# Minibinder variants against a Streptomyces head-tail adaptor protein

The target was the head-tail adaptor protein from Streptomyces.

Target sequence: MLAVGTTTITVYRGTTTDAWGDEADTDTPVHTGIVASITEQSRRVTTRDDPTPRIVRYAVSRVTAGTDITDQDRIRDERTGAVYIVEAVSSMNSPVVAADLRLDLRRTT

Starting binder: SNIYMKLIRKEEDGEIFYLLYLKEEGSNEDVFISISEHDAQVVVDYYKKYGKKALLAFLLFYLPPSMNVN

The predicted pose of the binder on its target:
Amino acid sequence: MLAVGTTTITVYRGTTTDAWGDEADTDTPVHTGIVASITEQSRRVTTRDDPTPRIVRYAVSRVTAGTDITDQDRIRDERTGAVYIVEAVSSMNSPVVAADLRLDLRRTT
Amino acid sequence: SNIYMKLIRKEEDGEIFYLLYLKEEGSNEDVFISISEHDAQVVVDYYKKYGKKALLAFLLFYLPPSMNVN
Repeated sequence: MLAVGTTTITVYRGTTTDAWGDEADTDTPVHTGIVASITEQSRRVTTRDDPTPRIVRYAVSRVTAGTDITDQDRIRDERTGAVYIVEAVSSMNSPVVAADLRLDLRRTT
Repeated sequence: SNIYMKLIRKEEDGEIFYLLYLKEEGSNEDVFISISEHDAQVVVDYYKKYGKKALLAFLLFYLPPSMNVN
């Protein structure tokens, strides 16, 4: 599969609650060794009434169709160590690329 | 619709990387995608072999949902 930003990811899901009622993210992965692409991006959004553009940083990932990843999962890019929250999962239509899943990511670190 | 595309070379602390810039005509937003030097060569080679429309279709997974590449 032709891609840019090729890496391997580990997927984490959900939280645990201790005896005091405090929530913590789980640290046992639900999936490991998933081949993915991840690219860091910046969007600049400009309005007519504000000369200063708003800069939004996010990342986009692509994984094989049928991969078990859902919104609010956490993923680690094993090449960089960066951790992201999955904010959306969608199928992409393309005449030249298989119907892979697109992950819209927010970097947590 | 027309999407302007530019590849911008950057060098920071001796490391070379590229920003792939994309802007759809008439849009109030644009996108910078950070890619490695190696991946920049992949993008250039693909463009040379298959042209701009094919490259944009390949990049579909990296474009904002509002951009139209048809």

All structures and changes in binding described here came from computation, and none was measured.

## 1. Y62A

Binder Y62, in helix 2, lay against target V4 and T39 and hydrogen-bonded to S37 and the V4 backbone, while its own backbone bonded to Q41. Trimming it to alanine was predicted to be harmful. The mutant had no reliable docked position, probably because a methyl group could replace neither the ring nor its hydroxyl.

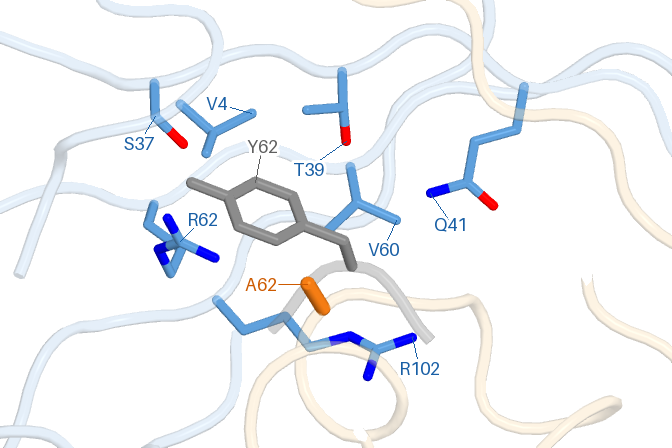
Y62A near target V4, S37, T39 and Q41, with the old side chain gray, the new one orange and target residues blue. The close-ups each come from a single predicted structure, whose polar contacts are dashed; the discussion ignores those that don't recur across predictions.

## 2. V43K

Lysine replaced binder V43, a helix 1 residue that only grazed target V4. The substitution was predicted to be very damaging, and no convincing complex emerged. A long, charged side chain may have fitted poorly in this nonpolar spot.

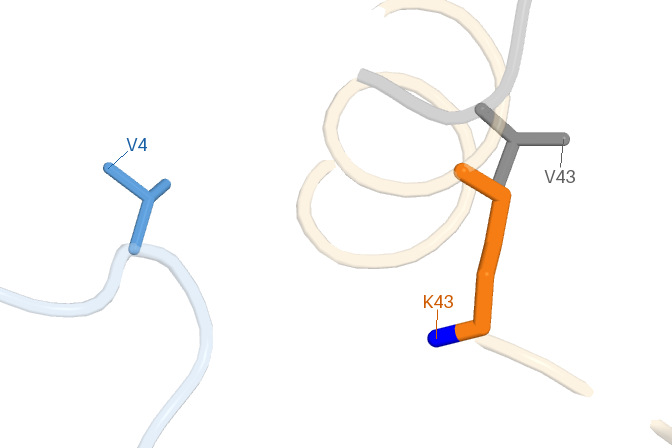
V43K beside target V4.

## 3. D30S

In strand 3, binder D30 paired its backbone with target R44, rested against that arginine and formed a salt bridge with it. Serine here was predicted to be severely harmful. The binder's placement became uncertain. Since serine can make the same backbone bonds, the lost negative charge was the likelier cause.

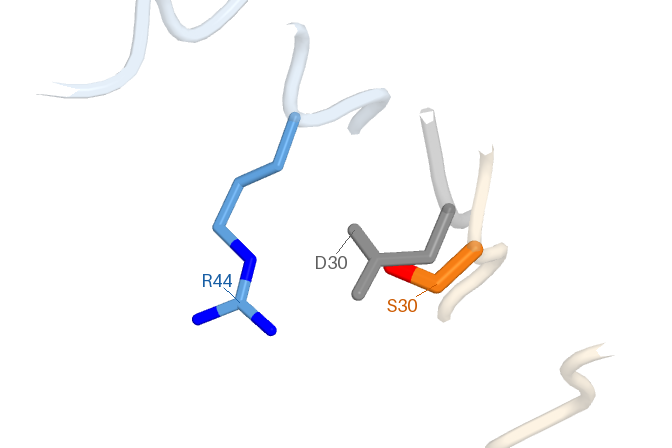
D30S overlaid on the baseline pose, beside target R44.

## 4. Y62Q

This mutant put glutamine in place of binder Y62, which touched target V4, S37, T39 and Q41. It was predicted to be damaging and yielded no dependable pose. Glutamine can form hydrogen bonds, so polarity alone apparently could not stand in for tyrosine's shape and reach.

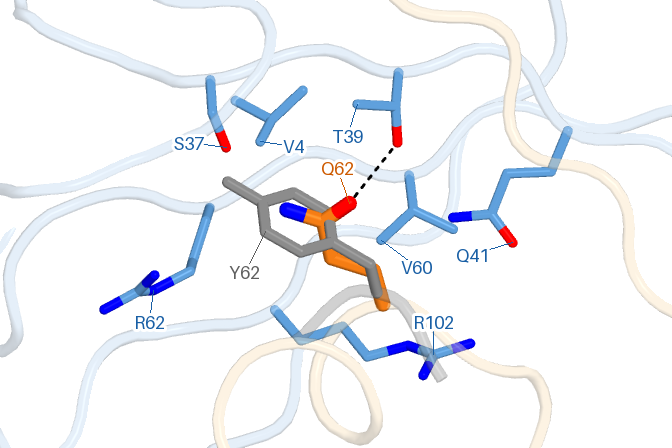
Y62Q among target V4, S37, T39 and Q41.

## 5. F32K

Binder F32, in strand 3, shared a backbone hydrogen bond with target S42 and leaned on R44. A lysine there was predicted to be highly damaging. The complex could not be modelled with confidence. An aromatic ring can lie favorably against arginine, whereas a second positive charge would probably be repelled.

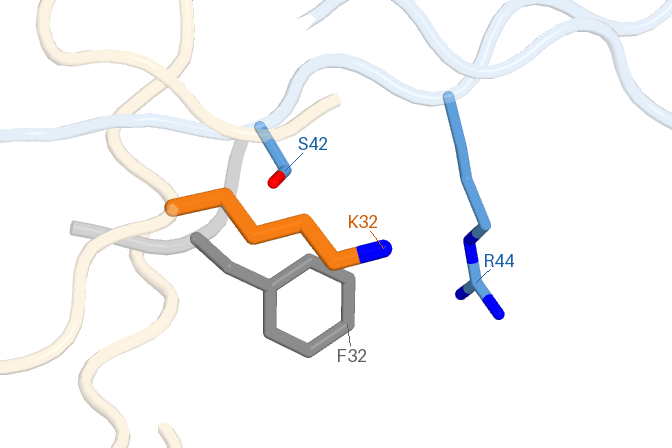
F32K overlaid on the baseline pose, with target S42 and R44.

## 6. F32W

Tryptophan enlarged the ring of binder F32, next to target S42 and R44. This was predicted to be very harmful, with no trustworthy binding arrangement. Aromatic character was evidently insufficient, and the site may have had room only for the smaller ring.

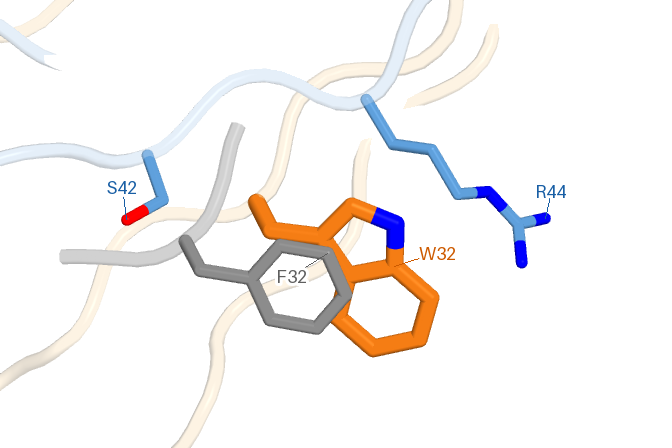
F32W next to target S42 and R44.

## 7. D30T and Y62F

Threonine replaced binder D30, the salt-bridge partner of target R44, and phenylalanine replaced binder Y62, which contacted target V4, S37, T39 and Q41. The pair was predicted to be severely damaging and left the docking unresolved. The lost charge could have sufficed, judging by D30S, so the cost of removing the tyrosine hydroxyl remained unknown.

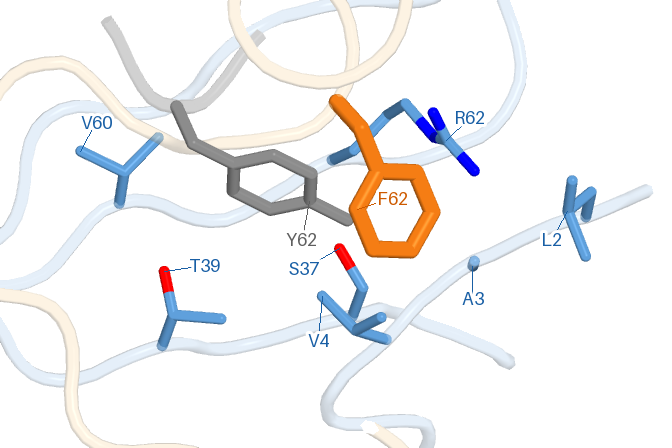
Y62F overlaid on the baseline pose, near target V4, S37 and T39.

## 8. D30E and F58E

Two binder residues became glutamate: D30, which paired with target R44, and F58 in helix 2, which sat against target L2, A3 and V97. Together they were predicted to be helpful, and this mutant replaced the starting design as the baseline.

E30 kept the same interactions with R44. E58 touched target M1 and L2, hydrogen-bonded to the L2 backbone and formed a salt bridge with target R62. Binder L59 also reached L2, while binder F61 lost target M92 and V97. The new polar contacts may have contributed, as may the longer reach of E30, but neither substitution was tested alone.

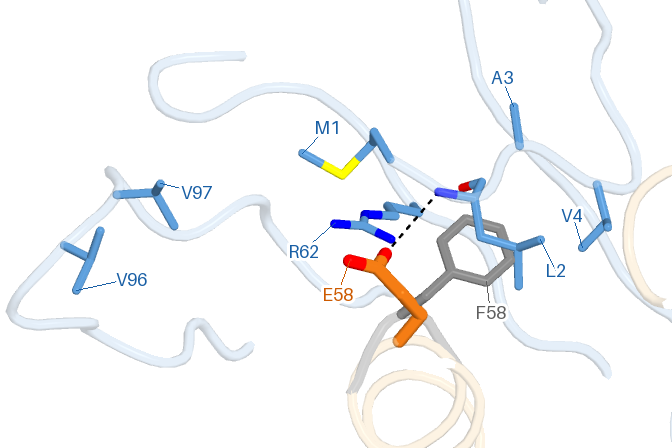
F58E with target M1, L2, A3, R62 and V97.

## 9. I33E and L63A

Glutamate replaced binder I33, which lay against target T39 and Q41 from strand 3. Alanine replaced binder L63, a loop residue whose backbone bonded to target R102. The combination was predicted to be very harmful, and no clear pose was found. A partly buried charge at 33 or a loosened loop at 63 could have been responsible.

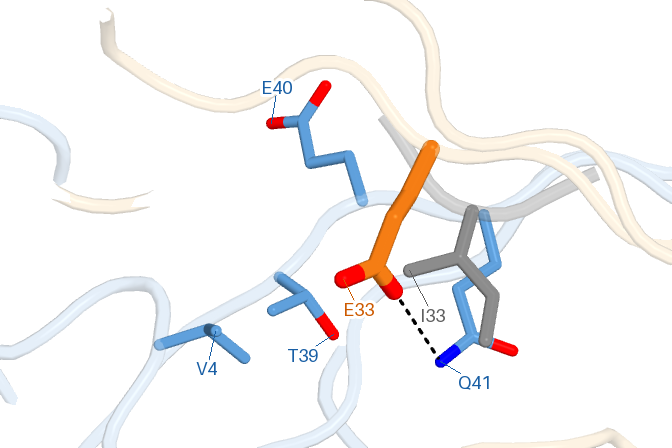
I33E near target T39, E40 and Q41.

## 10. F61D and Y62L

These substitutions changed neighboring rings in binder helix 2. F61 touched target R62, D100, L101 and R102, while Y62 contacted target S37, T39, Q41 and V60. The double mutant was predicted to be harmful.

The backbone bonds to R102 and Q41 survived, but D61 otherwise touched only target M92, and L62 kept none of the tyrosine's other contacts. The loss of broad aromatic surfaces was a likely reason, although the two effects could not be separated.

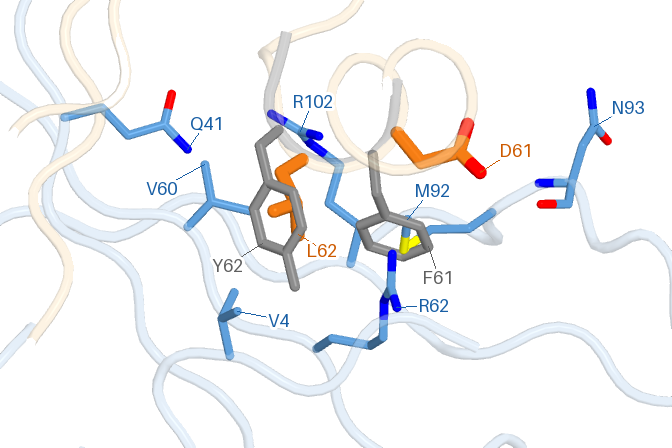
F61D and Y62L among target Q41, V60, R62, M92 and R102.

## 11. V43Y

Binder V43, in light contact with target L2 and V4, became tyrosine. The larger residue was predicted to be damaging.

Y43 made fuller contact with both, and binder V42 and F61 gained target L2 and M92, respectively. However, binder I33 lost target T39, and binder L59 lost L2. The ring may have shifted the binder, gaining local contact at the expense of the wider fit.

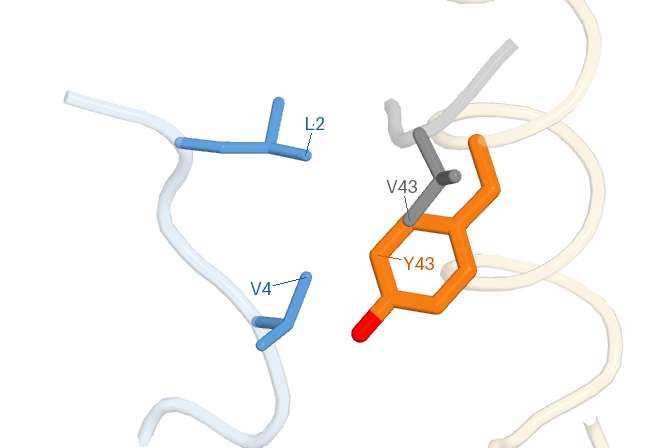
V43Y beside target L2 and V4.

## 12. E29Y

Binder E29, in strand 3, formed a salt bridge with target R43 and touched V45. Exchanging it for tyrosine was predicted to be highly harmful. Y29 lay against both residues but could not form the ion pair. That suggested a preference for an acid, or for less bulk, beside this arginine-rich strand.

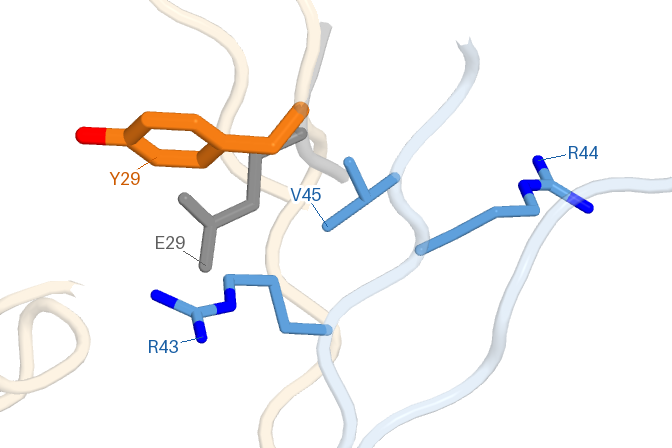
E29Y with target R43, R44 and V45.

## 13. L55V

Valine shortened binder L55, a helix 2 residue that just brushed target L2. The change was predicted to be harmless but about neutral, and it was not carried forward.

V55 stayed at the fringe of L2, which probably explained the tolerance. Binder Y46 gained target M1 and binder F61 gained M92, while binder L59 lost L2. The salt bridge from binder E29 to target R43 also disappeared, so its loss was unlikely to be the whole explanation for E29Y.

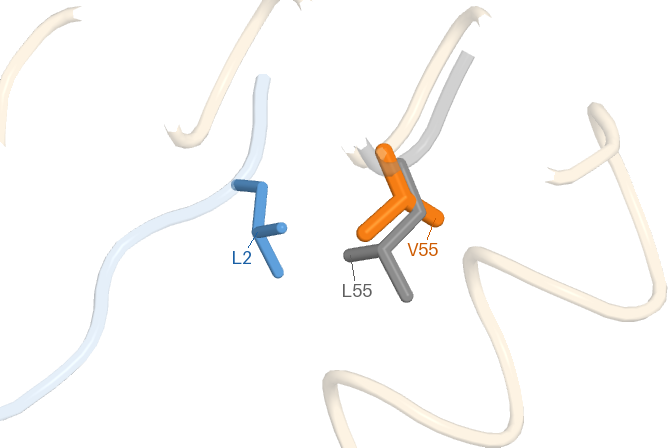
L55V near target L2.

## 14. S34K

Binder S34, in strand 3, rested against target E40 and paired with its backbone. Lysine at this position was predicted to be advantageous and joined the baseline.

K34 preserved both interactions, and binder F61 regained target M92. A positive charge near the acidic E40 was plausibly favorable, although no salt bridge appeared in the model.

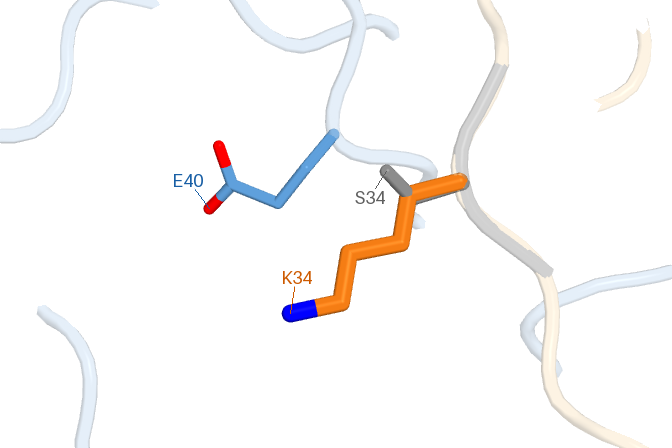
S34K beside target E40.

## 15. D39L and V42I

Both substitutions fell in binder helix 1. D39 touched target V4 and hydrogen-bonded to the G5 backbone, while V42 skimmed target L2 and A3. Leucine and isoleucine together were predicted to be very damaging. The binder could not be placed reliably. Leucine's side chain cannot make the bond to G5, a plausible cause, though added bulk at 42 could also have mattered.

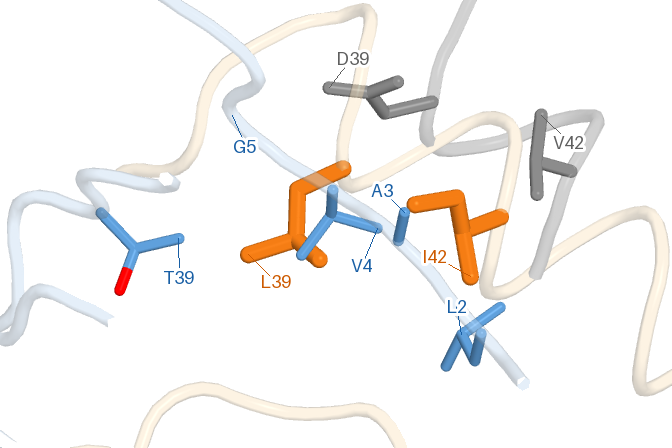
D39L and V42I overlaid on the baseline pose, near target L2, A3, V4 and G5.

## 16. L60A

Alanine replaced binder L60, which made only glancing contact with target M92 and R102 from helix 2. This was predicted to be helpful, and the mutant became the baseline.

A60 had no consistent contact with the target, but binder Y62 now lay against target R62. Removing bulk may have let the helix settle differently, though the contacts did not clearly explain the gain.

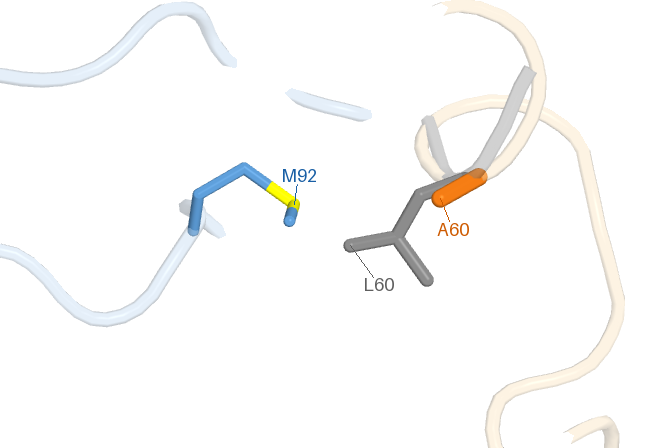
L60A near target M92.

## 17. E58L

In the baseline, binder E58 touched target M1 and L2 and hydrogen-bonded to the L2 backbone. Switching it to leucine was predicted to be harmful.

L58 contacted target L2 and V96, but the M1 contact and the hydrogen bond were gone, and binder L59 lost L2 too. This suggested that a polar grip on the target's backbone was worth more here than added hydrophobic surface.

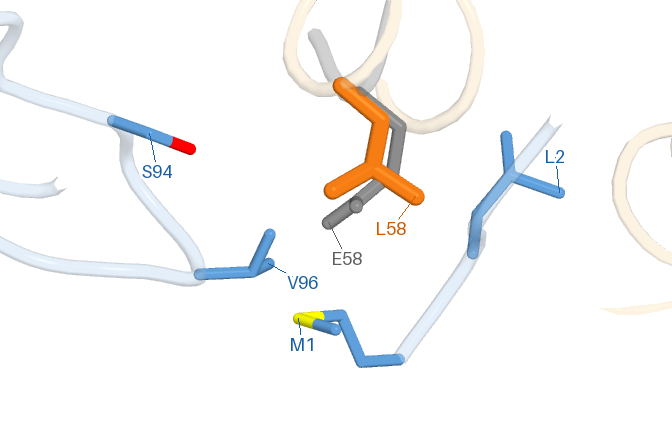
E58L with target M1, L2, S94 and V96.

## 18. L59R

Binder L59, in helix 2, sat against target L2. An arginine in its place was predicted to be severely damaging. No credible complex resulted, probably because a bulky charged group disrupted the leucine-to-leucine contact or the binder's own packing.

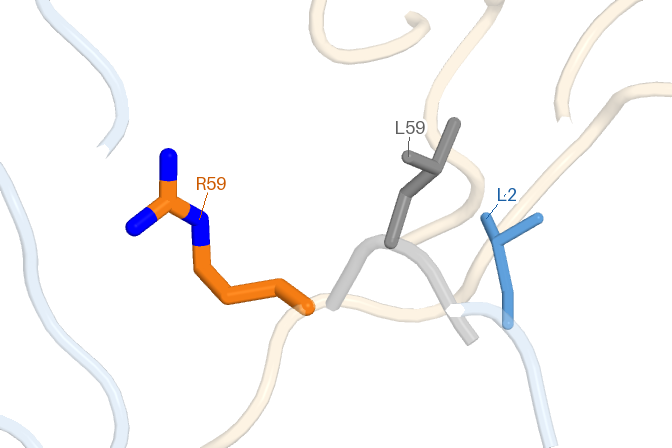
L59R overlaid on the baseline pose, beside target L2.

## The best design and what the predictions favored

The best design carried D30E, S34K, F58E and L60A. It was predicted to be far better than the start, and its interface was modelled with confidence.

Final binder: SNIYMKLIRKEEDGEIFYLLYLKEEGSNEEVFIKISEHDAQVVVDYYKKYGKKALLAELAFYLPPSMNVN

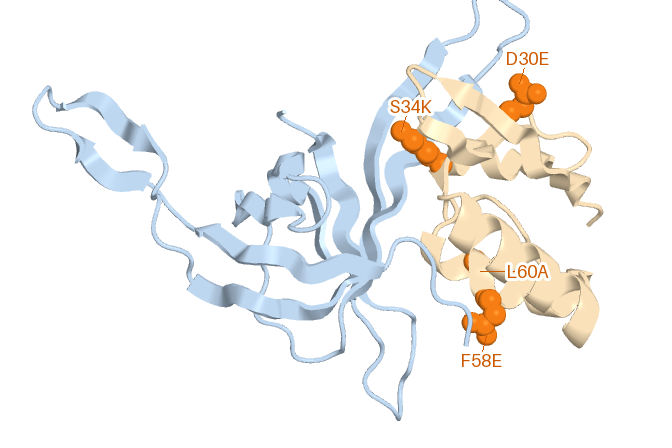
The whole final complex, with the target pale blue, the binder pale orange and side chains that differ from the start as orange spheres.

The predictions favored a binder strand and adjoining loop that paired with the backbone of target E40, S42, R44 and T46. The preferred binder side chains were glutamate at 29, an acid at 30 and phenylalanine at 32 along the arginine-rich stretch, with lysine at 34 beside target E40. Binder I33 covered target T39 and Q41, though it was never changed alone.

Around the target's N-terminus, the predictions favored hydrogen-bond acceptors for the backbone, namely binder E58 and, less certainly, D39. They also favored modest nonpolar side chains, V43 and L59, near target V4 and L2. In helix 2, the rings of binder F61 and Y62 made broad contacts, and a small residue was preferred at 60.

The changes to avoid, by these predictions, were removing the acid at binder position 30, putting a positive charge at 32, 43 or 59, fitting larger rings at 29, 32 or 43, and giving up the tyrosine at 62.